# Fitting a nanobody to an acidic patch on 5-formyltetrahydrofolate cyclo-ligase

A surface rich in carboxylates poses a chemical problem: its charged groups are well solvated, and a binder must compensate for the water it displaces. The site considered here, on 5-formyltetrahydrofolate cyclo-ligase from Prevotellaceae, mixed aspartates and glutamates with a few hydrophobic side chains across helices, loops and strands.

Target sequence: MLKQLSHERREYAASQLIAQLSEDSHFLSSDKVMIYYAMATEVSTEAVLEQWGDEKTFFFPTLVDGKIQVCPYEGKARMKEGQFGIWEPTTAPLSDLSTLDYILVPGVGFDSQGHRLGHGRAYYDSFLSQRSLQNVHCVGVAFSEQVLSEIPTEPHDIALHSLIIV

Starting nanobody (VHH): DVQLVESGGGLVQPGGSLRLSCAASGDITRFTAMGWYRQAPGKQRELVATINRKGREYYADSVKGRFTISRDNAKNTVYLQMNSLRPEDTAVYYCNARERPSYGDVERYWGQGTLVTVSS

Every structure and outcome below was computed, and none came from a binding measurement. Numbering is sequential along each chain and follows no antibody scheme. Residues belong to the nanobody unless identified as the target's. Each trial introduced substitutions into the best design so far, called the parent, and was judged against it.

## Trial 1: A33P + N52K + R100Q

A33P + N52K + R100Q was predicted to diminish binding severely. In the parent, Ala33 grazed target Glu55, Asn52 hydrogen-bonded to it, and Arg100 lay against it while bonding to the backbone of target Gly53. The variant could not be placed reliably on the target. Disruption around this glutamate was a plausible cause, but no single substitution could be blamed.

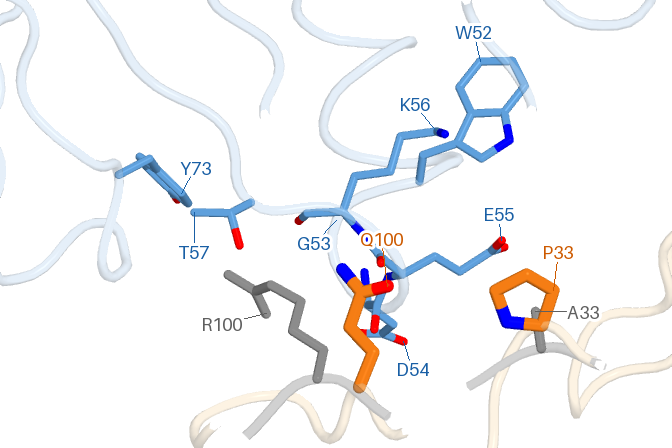
R100Q and A33P are overlaid on the parent's pose near target Gly53 and Glu55, with old side chains gray, new ones orange and target residues blue. Throughout, dashed lines are the polar contacts of just the one model drawn; the discussion ignores those that don't recur across predictions.

## Trial 2: K54A + Y103L + G104K

With K54A + Y103L + G104K, computed binding went down sharply. Lys54 had only brushed target Asp54, whereas Tyr103 rested on target Glu74 and the Gly104 backbone hydrogen-bonded to target Thr57. No dependable complex emerged. A long lysine may have been hard to accommodate where CDR3 approached the target strand, although that change was not isolated.

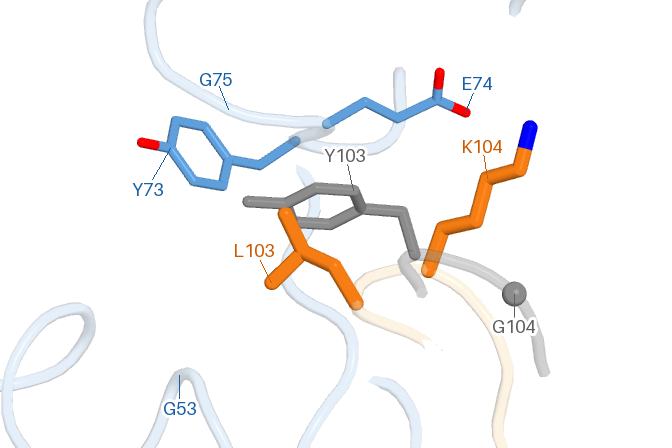
Y103L and G104K are shown beside target Tyr73, Glu74 and Gly75.

## Trial 3: R56Y + Y58T

The CDR2 pair R56Y + Y58T greatly underperformed in silico. Both original residues hydrogen-bonded to target Gln51, and Tyr58 also covered target Ser22, Leu28 and Trp52. The variant's position was uncertain, but threonine was probably too small to replace an aromatic ring on this partly hydrophobic patch.

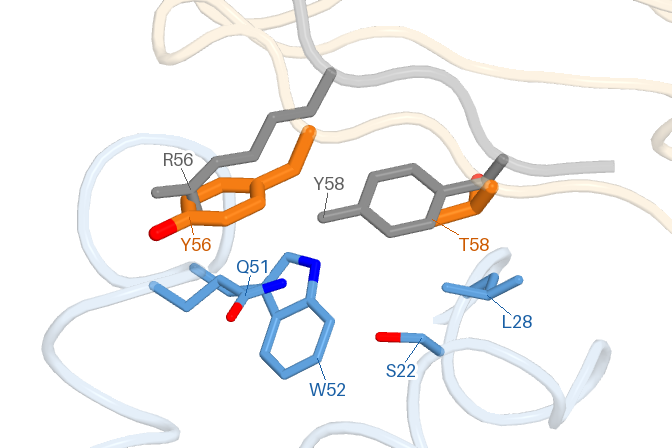
Y58T and R56Y appear with target Ser22, Leu28, Gln51 and Trp52.

## Trial 4: N52P + Y103F

N52P + Y103F left computed binding essentially unchanged, and the parent was retained. Pro52 gave up the hydrogen bond to target Glu55, and Phe103 lost steady contact with target Glu74. Tyr58 exchanged its contacts with target Ser22 and Gln51 for target Glu23 and Ser25, while framework Leu47 shifted from target Leu28 to Ser25. The lost interactions therefore seemed dispensable, or were offset by the new packing.

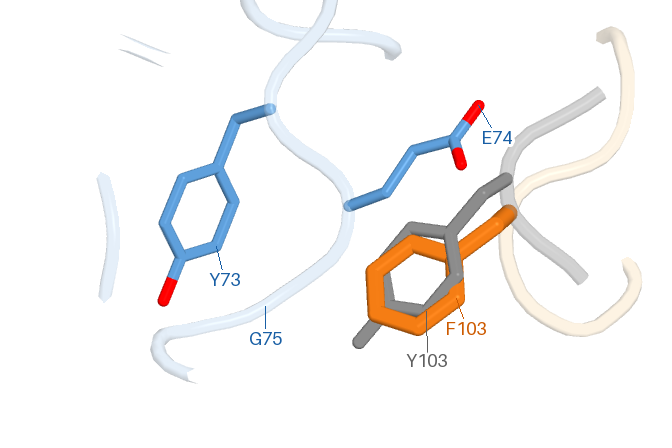
Y103F is shown near target Tyr73, Glu74 and Gly75.

## Trial 5: A33S + G104S + V106I

A33S + G104S + V106I was predicted to boost binding and became the parent. Ser33 still grazed target Glu55, and Ile106 lay against target Asp31 as valine had. The backbone hydrogen bond to target Thr57 passed from position 104 to Tyr103, which also reached target Gly75, while Thr32 lost contact with target Asp54. These modest enlargements may have seated CDR3 better, though their contributions could not be separated.

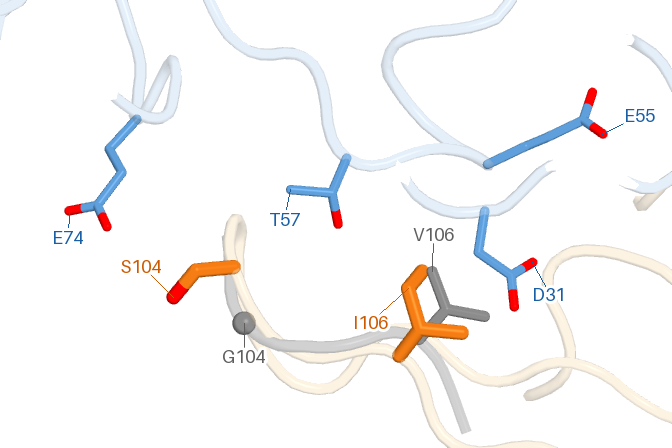
V106I and G104S appear among target Asp31, Glu55, Thr57 and Glu74.

## Trial 6: K54R + R100Y

Computed binding went down steeply with K54R + R100Y. Lys54 had made only glancing contact with target Asp54, but Arg100 had hydrogen-bonded to the backbone of target Gly53. No reliable pose remained. R100Y was the likelier cause, because a rigid phenol cannot readily reproduce the way a flexible arginine donates hydrogen bonds to backbone carbonyls.

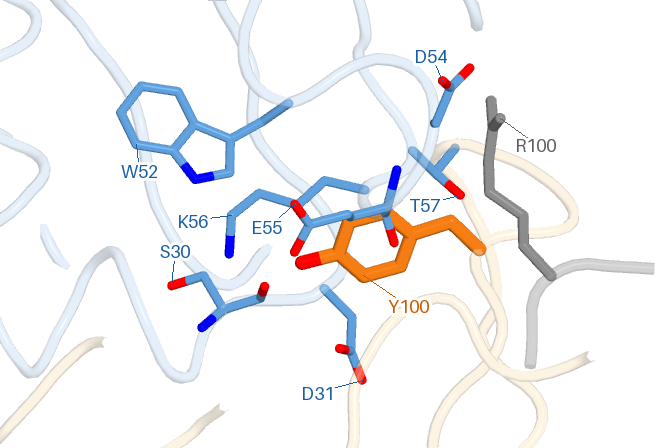
R100Y is overlaid on the parent's pose near target Asp54, Glu55 and Lys56.

## Trial 7: K54P + R108A

K54P + R108A roughly matched the parent in silico and was not kept. Arg108 had formed a salt bridge with target Asp31 and a hydrogen bond to the backbone of target Ser29; neither new residue made lasting contact. Arg98 also lost a salt bridge to target Glu55, while Ile106 gained contact with target Lys56. Arg108 may have contributed little overall, since desolvation can cancel much of an ion pair's attraction.

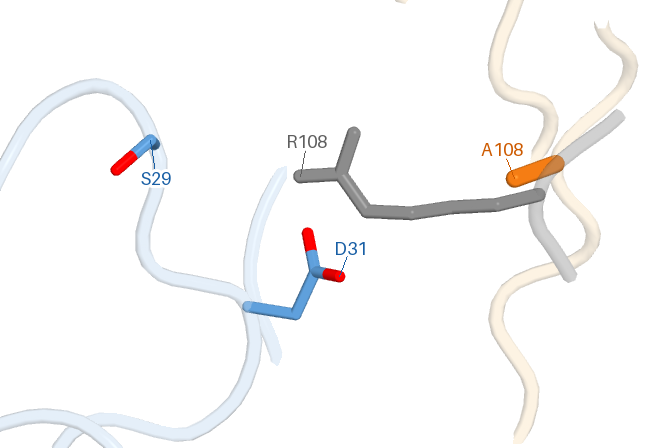
R108A is shown with target Ser29 and Asp31.

## Trial 8: K54R + R100Y + D105E

K54R + R100Y + D105E underperformed the parent by a wide margin in silico. It repeated trial 6 while lengthening Asp105, which had only skimmed target Thr57. Again the arginine that bonded to target Gly53 was removed, and again no convincing complex formed. The longer acidic side chain evidently could not compensate.

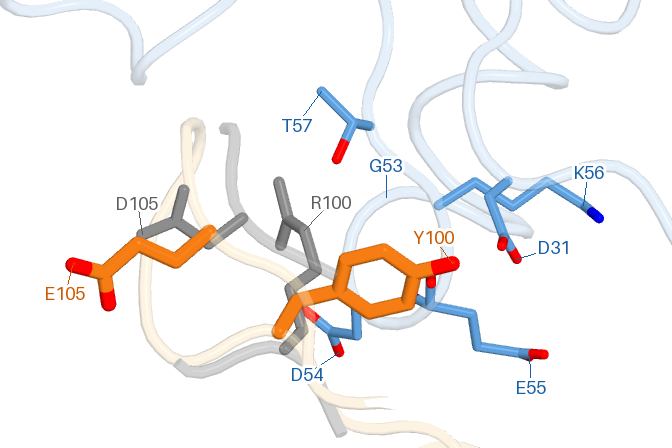
R100Y and D105E are overlaid on the parent's pose near target Gly53, Lys56 and Thr57.

## Trial 9: K54R + P101V + Y103P

With K54R + P101V + Y103P, computed binding went up, and all three substitutions were carried forward. Arg54 lightly touched target Glu50 and Gln51, and position 101 still had no stable partner. Pro103 kept only the contact with target Glu74, while Ser104 took over the backbone hydrogen bond to target Thr57. Ile106 moved from target Asp31 to Lys56, and Thr32 regained target Asp54.

Relocating the proline may have favored a better CDR3 shape. The tolerance of K54R here also pointed to R100Y as the liability in trials 6 and 8.

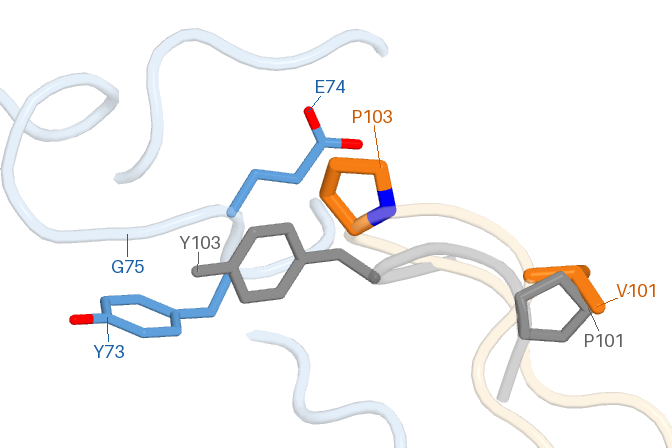
Y103P and P101V appear with target Tyr73, Glu74 and Gly75.

## Trial 10: R56K + R98M + R100I

R56K + R98M + R100I was predicted to diminish binding drastically. Arg98 had formed salt bridges with target Asp31 and Glu55 and bonded to the backbone of target Leu28 and Ser30. Arg100 had engaged the backbone of target Gly53 and Lys56, and Arg56 had bonded to target Gln51. The variant found no trustworthy pose, plausibly because methionine and isoleucine side chains offer neither charge nor hydrogen-bond donors.

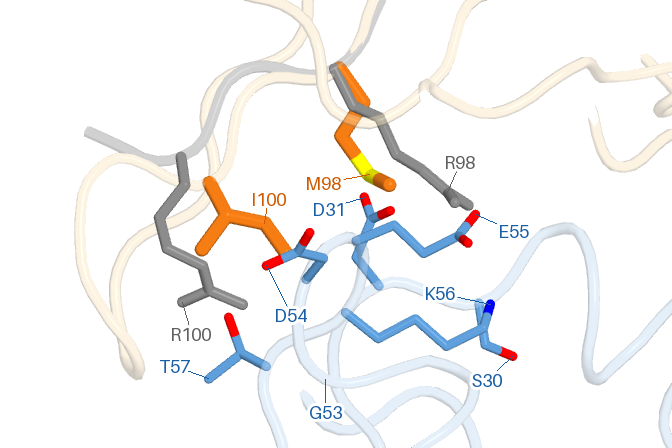
R98M and R100I are overlaid on the parent's pose near target Asp31, Gly53 and Glu55.

## Trial 11: R56L + Y58F

R56L + Y58F underperformed in silico. Phe58 preserved the ring's contacts with target Ser22, Leu28 and Trp52, but neither new side chain could hydrogen-bond to target Gln51. The setback suggested that polar contact with this glutamine mattered, and the retained ring may explain why it was milder than in trial 3.

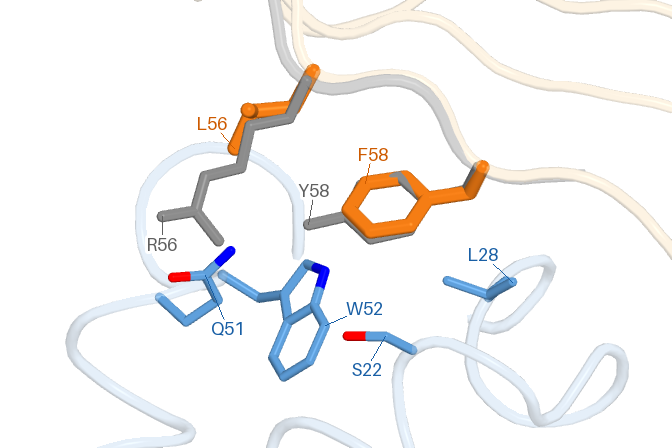
Y58F and R56L are shown against target Ser22, Leu28, Gln51 and Trp52.

## Trial 12: R56H + S104D

Computed binding went down greatly with R56H + S104D. The shorter His56 lost the hydrogen bond to target Gln51. Ser104 had bonded to target Glu74 and, through its backbone, to target Thr57. Asp104 kept contact with target Pro72 but lost those bonds and placed a negative charge beside target Glu74. Repulsion probably compounded the loss of hydrogen bonding.

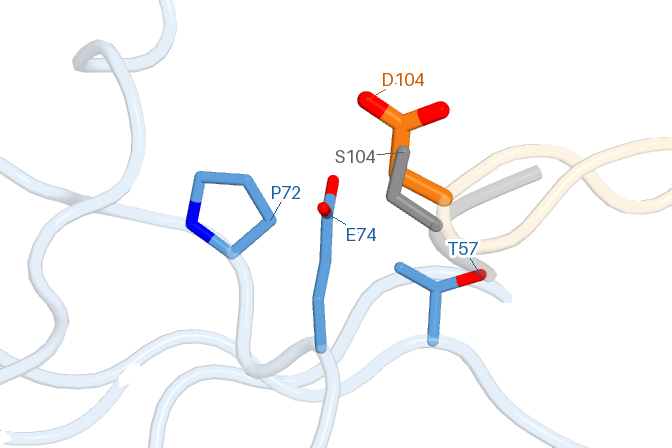
S104D appears beside target Thr57, Pro72 and Glu74.

## Trial 13: Y58S + S104D

Y58S + S104D was predicted to diminish binding substantially. Ser58 still touched target Leu28 but no longer reached target Ser22, Gln51 or Trp52, and Asp104 again faced target Glu74. Arg56 gained a salt bridge to target Glu55 and Arg98 gained contact with target Ser29, apparently too little to offset the missing ring and the neighboring like charges.

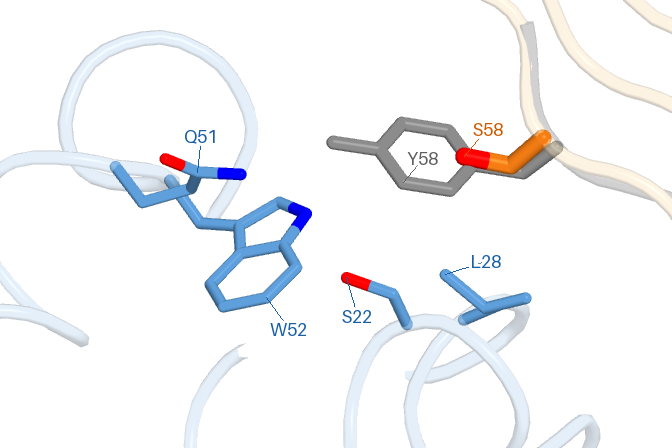
Y58S is shown with target Ser22, Leu28, Gln51 and Trp52.

## Trial 14: M34T + D105E

M34T + D105E outperformed the parent in silico and replaced it. Neither methionine nor threonine at CDR1 position 34 held a steady target contact, and Glu105 merely skimmed target Thr57, as aspartate had. The contacts did not explain the gain.

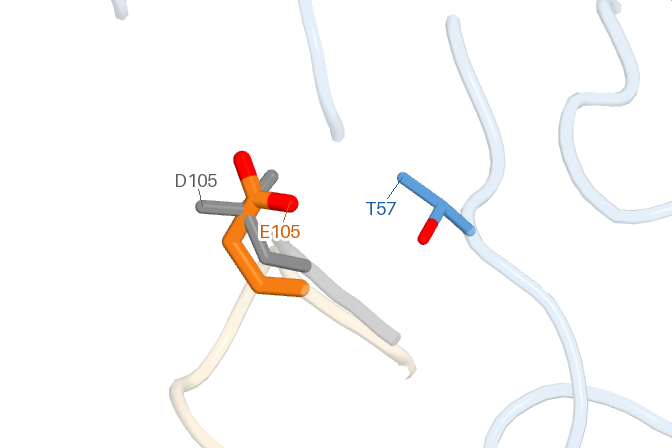
D105E is shown near target Thr57.

## Trial 15: N52T + R100Y + E107D

With N52T + R100Y + E107D, computed binding went far down. Asn52 had bonded to target Glu55 and Arg100 to the backbone of target Gly53 and Lys56, whereas Glu107 had no consistent partner. The variant could not be positioned with confidence. Because proline had been tolerated at position 52, suspicion fell mainly on R100Y.

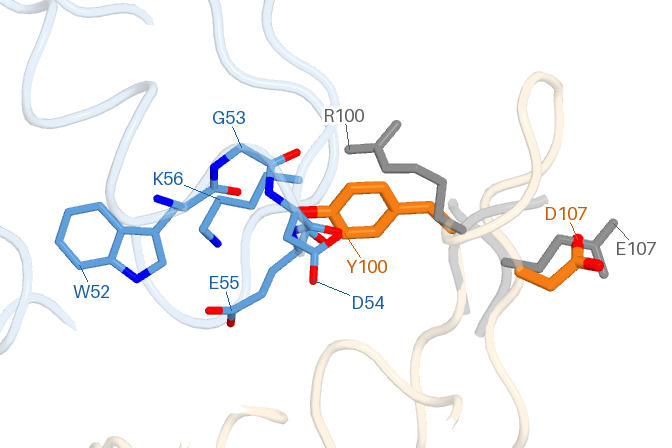
R100Y and E107D are overlaid on the parent's pose near target Gly53, Glu55 and Lys56.

## Trial 16: S33R + S104G + R108Y

S33R + S104G + R108Y badly underperformed in silico. It replaced a small residue lying against target Glu55, the serine bonded to target Glu74 and an arginine paired with target Asp31, leaving no credible pose. Earlier designs had accommodated Gly104 and Ala108, so crowding by Arg33 or Tyr108 was a reasonable, unproven explanation.

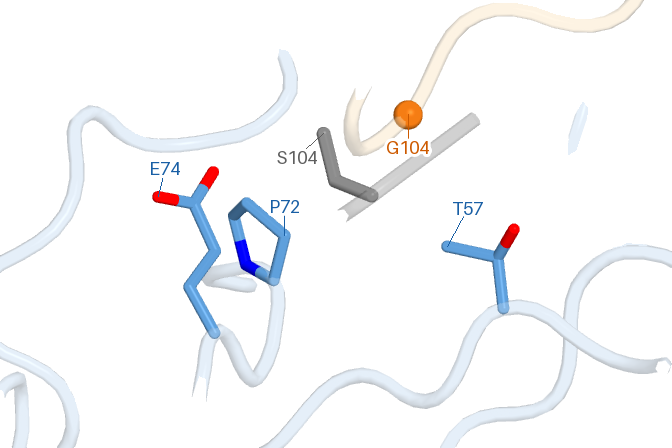
S104G appears with target Thr57, Pro72 and Glu74.

## Trial 17: F31I + R56T + R100Y

F31I + R56T + R100Y was predicted to diminish binding strongly. Phe31 had no persistent target contact, but Arg56 had engaged target Gln51 and Arg100 the backbone of target Gly53 and Lys56. No well-defined complex resulted, most likely because these long hydrogen-bond donors were removed.

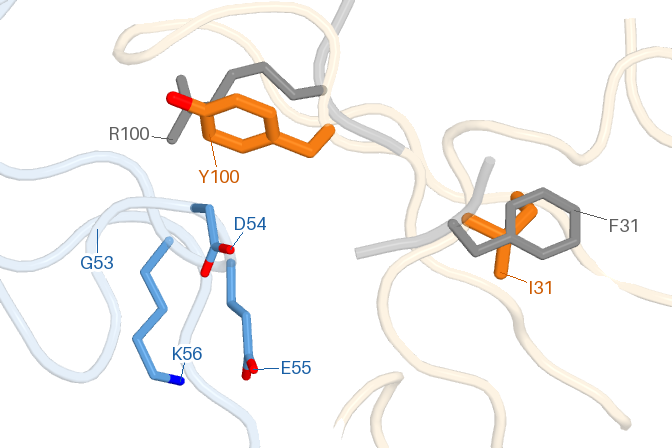
R100Y and F31I are shown with target Gly53, Asp54, Glu55 and Lys56.

## The resulting design

The best design came from trial 14 and carried A33S + M34T + K54R + P101V + Y103P + G104S + D105E + V106I. It far outperformed the starting nanobody in silico, although its interface was predicted with only moderate confidence.

Final sequence: DVQLVESGGGLVQPGGSLRLSCAASGDITRFTSTGWYRQAPGKQRELVATINRRGREYYADSVKGRFTISRDNAKNTVYLQMNSLRPEDTAVYYCNARERVSPSEIERYWGQGTLVTVSS

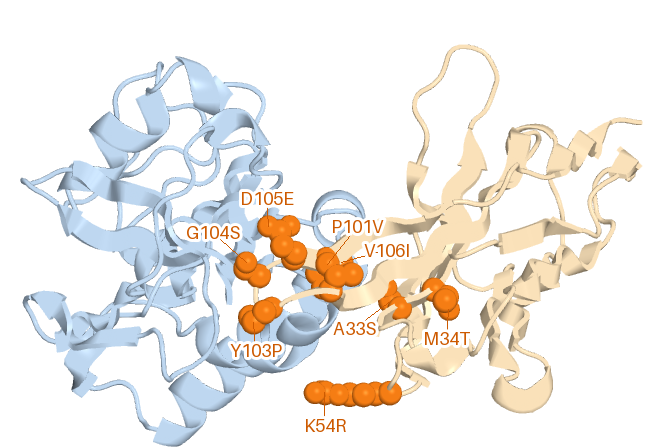
The final complex shows the target in pale blue and the nanobody in pale orange, with side chains that differ from the start as orange spheres.

## What this target wants from a binder

The predictions favored arginines able to engage both target side chains and backbone. Arg98 paired with target Asp31 and Glu55, Arg100 bonded to the backbone of target Gly53 and Lys56, and Arg56 bonded to target Gln51. Position 58 was best served by tyrosine, with its ring on target Leu28 and Trp52 and its hydroxyl available to target Gln51. Every variant that replaced one of these residues underperformed in silico, though always alongside other substitutions.

Around this core, the favored design had compact side chains: Ser33 against target Glu55, and Pro103 and Ser104 beside target Glu74, with a backbone hydrogen bond to target Thr57. The contacts of Asn52 and Arg108 appeared more expendable. The predictions argued against uncharged replacements for the core arginines, small residues at position 58, a carboxylate at position 104 and, less certainly, long side chains at positions 33 and 104.